A nanobody against an alphaproteobacterial head-tail adaptor protein

A leucine at the very end of the target chain marks this site, alongside short strands and loops rich in acidic residues and glycine. The target is a head-tail adaptor protein from Alphaproteobacteria, possibly a single domain of it, and the binder is a nanobody, numbered sequentially along its chain. Every structure and every effect on binding here comes from calculation rather than experiment.

Target: MNAFAAGINAIFADPNMARAALHRAGGAGDGAPVRVIFRAPDRIANWNEGRFVTDTIFIDVRVSDVAVLSTGDTFEIDGDLFEVRSDPVRDRERLCWAAEVREL

Starting nanobody: QVQLQESGGGLVQAGGSLRLSCAVSGITFSRSVMYWYRQAPGKQRELVAIISKRSNTLYADSAKGRFTISRDNTKNTVYLQMDNLKPEDTAVYYCNARLQGVDYWGQGTQVTVSS

Predicted structure:
Amino acid sequence: MNAFAAGINAIFADPNMARAALHRAGGAGDGAPVRVIFRAPDRIANWNEGRFVTDTIFIDVRVSDVAVLSTGDTFEIDGDLFEVRSDPVRDRERLCWAAEVREL
Amino acid sequence: QVQLQESGGGLVQAGGSLRLSCAVSGITFSRSVMYWYRQAPGKQRELVAIISKRSNTLYADSAKGRFTISRDNTKNTVYLQMDNLKPEDTAVYYCNARLQGVDYWGQGTQVTVSS
Repeated sequence: MNAFAAGINAIFADPNMARAALHRAGGAGDGAPVRVIFRAPDRIANWNEGRFVTDTIFIDVRVSDVAVLSTGDTFEIDGDLFEVRSDPVRDRERLCWAAEVREL
Repeated sequence: QVQLQESGGGLVQAGGSLRLSCAVSGITFSRSVMYWYRQAPGKQRELVAIISKRSNTLYADSAKGRFTISRDNTKNTVYLQMDNLKPEDTAVYYCNARLQGVDYWGQGTQVTVSS
């Protein structure tokens, strides 16, 4: 296990940085338990005149936990559902997928 | 103690409709995720529909457009409205609740769709 992999695993094991989730390929099946980093935009960065609000939410999940992450996959986190909306980006240095999701 | 009780199953002709209900007690229903699963004879149990604690829904491909999951938090009950039923929908349907990482299961209700 190289130093980057060990560091990434420690981050995902940290209860302050990562959350428990269920991953469902194509939104189907029972769901596989994984740990994710949930990154929601802060409410502060918006523009209220003519109201442009982005609900862009990102989820990071390790490739070791989800070898293939695709649009239409879902994550269930603390009773809420999220769907992967655009092609996930592979972060090769962190050995993770980064995915834009929409709360369903 | 936690109890999930399904009802509303039965025999129906193809093209017909049924509404399943699952009454839940012993947990904080409004904070749970509710699921319907089904299992046909000789097959693996499969997810049919999910309704989040905020009433957002997700459907298996086989259910889209025909089935509707809903919940009534004042009655602690989740529903599955099944329309345009087909013989391949014949199965035991199970209610499942998930709260704080714990799953609770009902005993199931039989749905039989005759041609």

In the starting model, the binder's CDR2 supplies much of the interface. Its Lys53 and Arg54 pair with target Asp78, Asp80 and Glu103, while Ser52, Asn56 and Leu58 gather around target Leu81 and the terminal Leu104. Each variant is compared with the parent sequence, meaning the best design up to that point.

Arg98Thr, in CDR3, is predicted to bind far more weakly than the parent sequence. The arginine lies against target Leu22, and the variant has no reliable docked position. Arginine's long aliphatic stem can cover a leucine, and threonine is probably too short to do so.

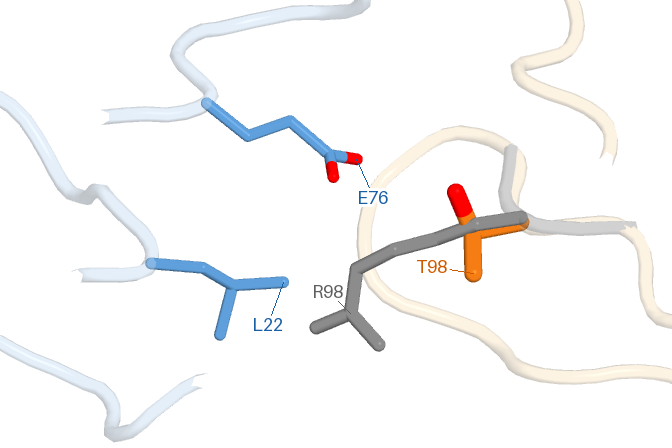
Arg98Thr laid onto the parent's pose near target Leu22 and Glu76, with the old side chain gray, the new one orange and target residues blue. Each close-up shows one of several predicted models, with close polar atoms joined by dashes; the description keeps to bonds found in a majority of the models.

Asn56Asp + Leu58Asp, in CDR2, is likely a much poorer binder. In the parent, Asn56 hydrogen-bonds to the backbone of target Leu104, and Leu58 rests on Thr74, Leu81 and Leu104. The variant's placement is uncertain. Carboxylates plausibly suit neither these leucines nor the acidic surroundings, though the two effects cannot be separated.

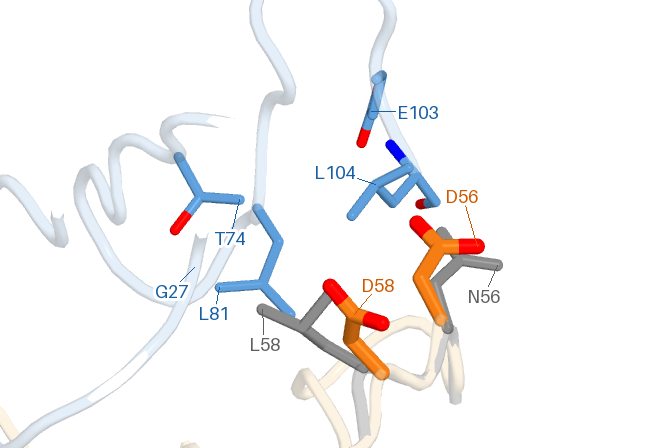
Asn56Asp + Leu58Asp laid onto the parent's pose, with target Thr74, Leu81, Glu103 and Leu104.

If Ser52Gln + Arg98Tyr were made, binding would probably be severely compromised. Binder Ser52 sits against target Leu81 and Arg98 against Leu22, and no dependable complex emerges once both are replaced. Glutamine may crowd the first spot, or a rigid ring may fit the second poorly.

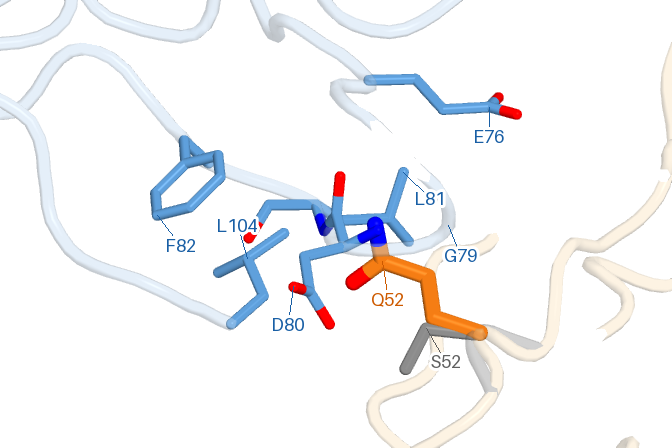
Ser52Gln laid onto the parent's pose, with target Gly79, Asp80, Leu81 and Leu104.

Computationally, the binder carrying Asn56Tyr compares unfavorably with the parent. Tyrosine removes the amide suited to hydrogen bonding with the backbone of target Leu104, and the model no longer settles on a pose. The ring may be too bulky beside the target's chain end.

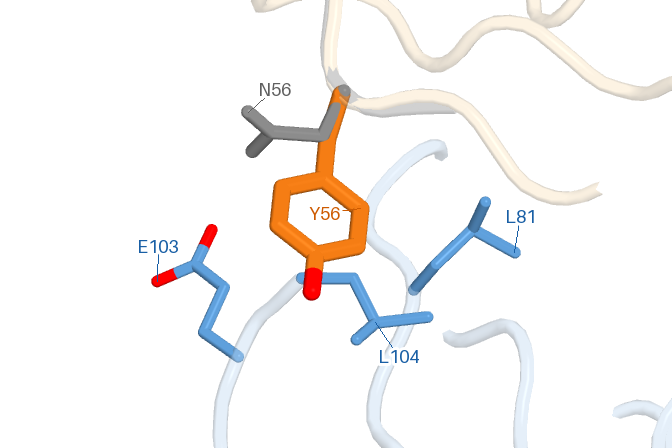
Asn56Tyr laid onto the parent's pose, with target Leu81, Glu103 and Leu104.

For Ser52Asn + Leu58Phe, the calculation gives much weaker binding. Both replacements enlarge binder side chains that touch target Leu81, and the resulting complex is poorly defined. Crowding is possible, but this pair alone cannot show which position is responsible.

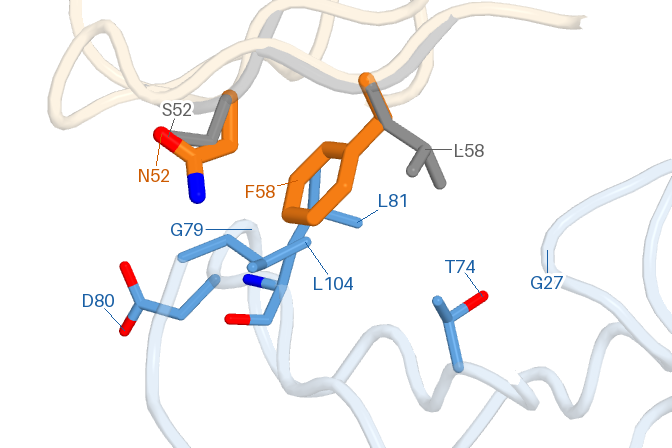
Ser52Asn + Leu58Phe laid onto the parent's pose, with target Thr74, Leu81 and Leu104.

Thr57Pro + Arg98Asn is probably a far worse binder. Thr57 has no steady target contact in the parent, whereas Arg98 covers target Leu22, and the variant docks unreliably. Asparagine may lack the reach of arginine, as threonine seems to, and proline could also distort CDR2.

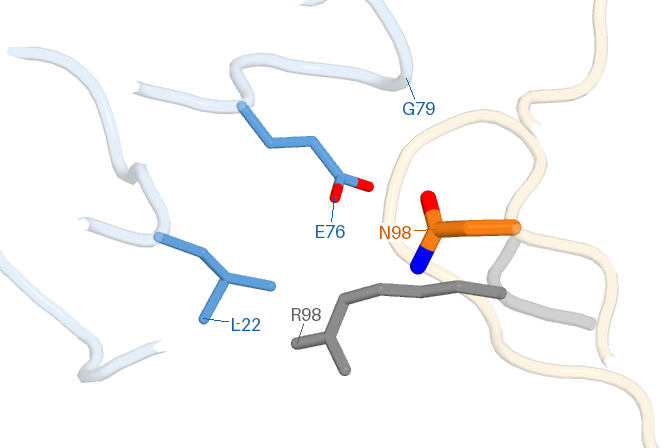
Arg98Asn with target Leu22, Glu76 and Gly79.

Modelling places Leu58Ile below the parent sequence. The leucine's fit against target Thr74, Leu81 and Leu104 gives way to an uncertain pose. The two side chains are equally large and similarly hydrophobic, so shape is the likely issue, since isoleucine branches closer to the backbone.

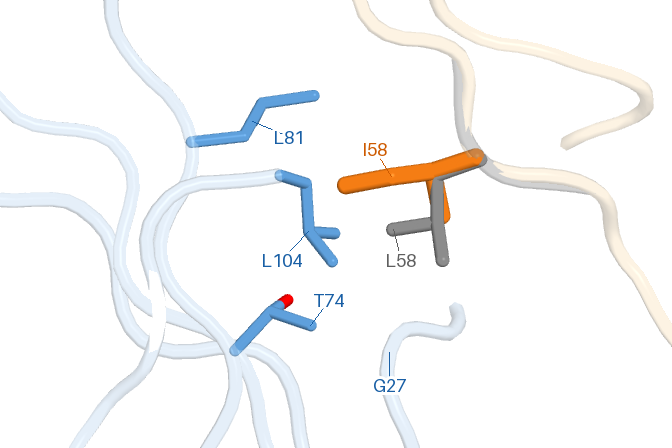
Leu58Ile laid onto the parent's pose, with target Thr74, Leu81 and Leu104.

Ser52Asn alone is expected to bind far less well than the parent. Serine fits against target Leu81, while the asparagine variant finds no trustworthy position, suggesting little room for an amide here. This replacement is enough to account for the earlier result with Ser52Asn + Leu58Phe, which leaves the phenylalanine's effect open.

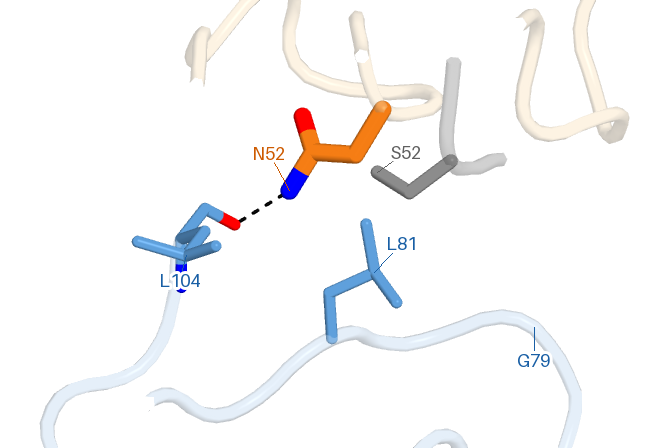
Ser52Asn with target Gly79, Leu81 and Leu104.

If Asn56Gly + Leu58Phe were made, binding would probably improve. Glycine gives up the hydrogen bond to target Leu104 and only grazes that residue. Phe58 keeps the contact with Thr74 and reaches Gly27, but leaves Leu81 and Leu104. A flat ring can lie close to a glycine-rich loop, and Gly56 may give CDR2 the freedom to allow it, although neither replacement is tested alone. The pair is carried into the parent sequence.

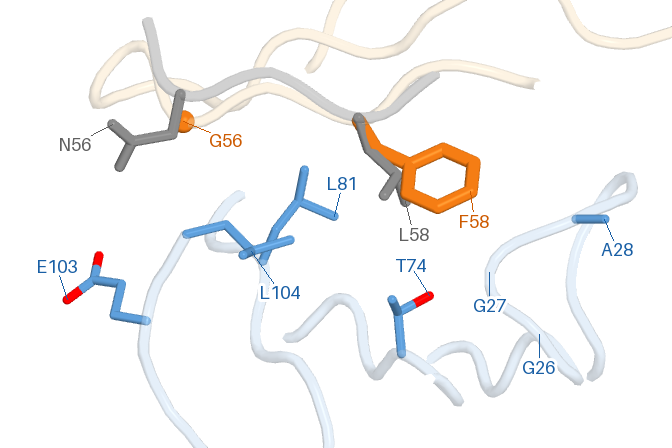
Asn56Gly + Leu58Phe with target Gly27, Thr74, Leu81 and Leu104.

In the calculation, Tyr35Arg compares favorably with this new parent. The CDR1 tyrosine's hydrogen bond to target Glu76 becomes a salt bridge, and binder Phe58 now also meets Leu104. Arg35 comes near the like-charged target Arg24, but the gains appear to outweigh that repulsion. The replacement is kept.

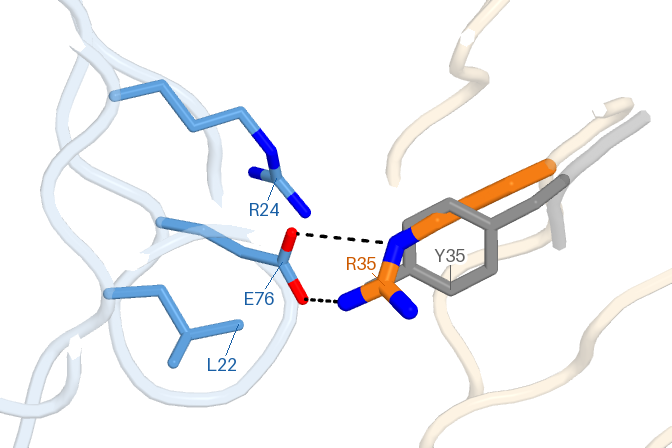
Tyr35Arg with target Leu22, Arg24 and Glu76.

Computed binding for Ile50Tyr + Lys53His is much weaker. In the parent's CDR2, Ile50 nestles against target Arg24 and Leu81. Lys53 forms a salt bridge with Asp78 and hydrogen-bonds to its backbone, while its own backbone pairs with that of Gly79. The variant cannot be placed reliably. A shorter, mostly neutral histidine would struggle to keep the salt bridge, and tyrosine may be too large, so either could be responsible.

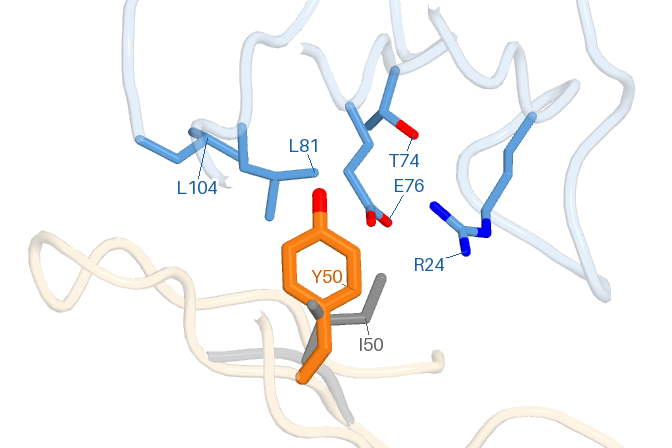
Ile50Tyr laid onto the parent's pose, with target Arg24, Glu76 and Leu81.

Gly56Ile + Phe58Pro probably makes a far poorer binder. It puts a branched side chain where glycine skims target Leu104 and removes the ring lying on Gly27, Thr74 and Leu104. No clear pose remains. Both replacements also restrict the backbone, which may strain CDR2.

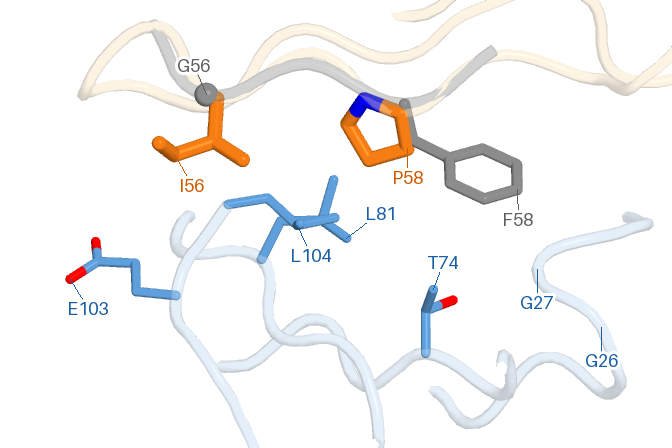
Gly56Ile + Phe58Pro laid onto the parent's pose, with target Gly27, Thr74 and Leu104.

Modelling puts Gly56Ile + Phe58Trp far below the parent sequence. Position 58 stays aromatic, yet the binder again lacks a well-defined position by target Gly27, Thr74 and Leu104. The shared Ile56 is a reasonable suspect, in line with Asn56Tyr, but tryptophan may also be too large.

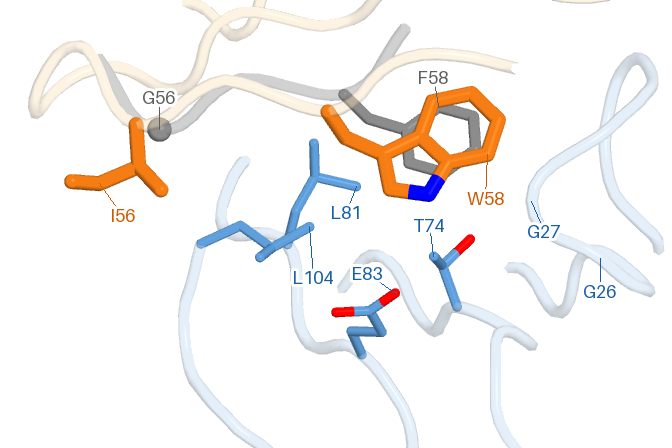
Gly56Ile + Phe58Trp with target Gly27, Thr74, Leu81 and Leu104.

Gly101Glu, in CDR3, is expected to bind better than the parent. The glycine has no steady target contact and the glutamate merely brushes target Ala20, so the contacts do not explain the gain. The replacement joins the parent sequence.

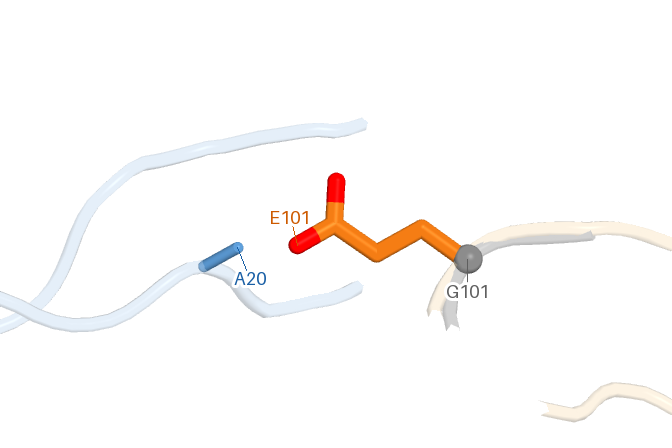
Gly101Glu with target Ala20.

If Val33Met + Thr57Val were made, binding would probably be about unchanged. In CDR1, Met33 keeps valine's contacts with target Glu76 and Gly79 and extends to Asp80 and Leu81, but binder Ile50 loses its contact with Arg24. Val57, like the threonine, only skirts Leu81 and Leu104. Gains and losses may cancel, and the parent stands.

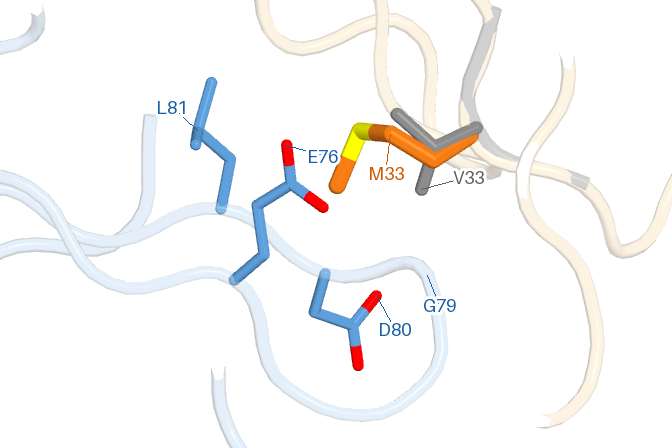
Val33Met with target Glu76, Gly79, Asp80 and Leu81.

Computationally, the binder carrying Thr57Met performs comparably to the parent. Either side chain makes only glancing contact with target Leu81 and Leu104, so added hydrophobic length seems to have little to grip. The threonine stays.

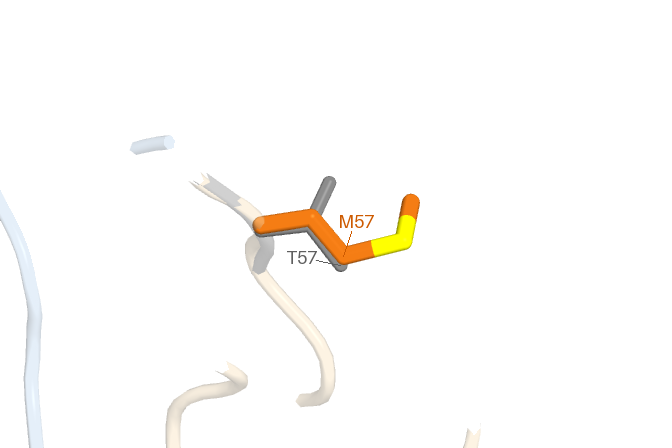
Thr57Met, with no target residue close enough to be drawn.

The best design overall carries Tyr35Arg + Asn56Gly + Leu58Phe + Gly101Glu. It is predicted to bind far better than the starting nanobody, and its interface is modelled with confidence.

Final nanobody: QVQLQESGGGLVQAGGSLRLSCAVSGITFSRSVMRWYRQAPGKQRELVAIISKRSGTFYADSAKGRFTISRDNTKNTVYLQMDNLKPEDTAVYYCNARLQEVDYWGQGTQVTVSS

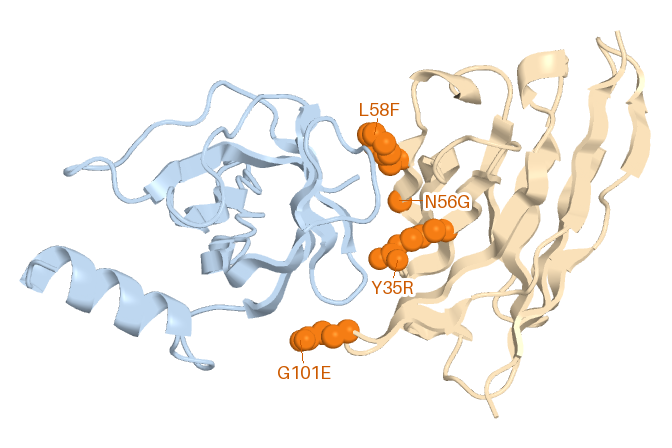
The whole final complex, with the target pale blue, the binder pale orange and the side chains that differ from the start as orange spheres.

The predictions favor a binder that meets this target's acidic residues with long, positively charged side chains: Arg35 for Glu76, Lys53 for Asp78, Arg54 for Asp80 and Glu103, and framework Arg45 for Asp30. Nonpolar contact completes the interface, with binder Val33 on target Glu76 and Gly79, Ile50 on Arg24 and Leu81, and Arg98 on Leu22. They also favor Phe58 against target Gly27, Thr74 and Leu104 in combination with Gly56, a small serine at binder position 52, and glutamate at 101 for reasons that remain unclear. Position 57 tolerates valine or methionine without evident benefit.

The clearest things to avoid, by these predictions, are a short side chain such as threonine at binder position 98, asparagine at 52, a bulky ring at 56 and isoleucine at 58. Acidic residues at 56 and 58, proline in CDR2, and replacement of Ile50 or Lys53 also look unfavorable, though that evidence comes only from paired replacements.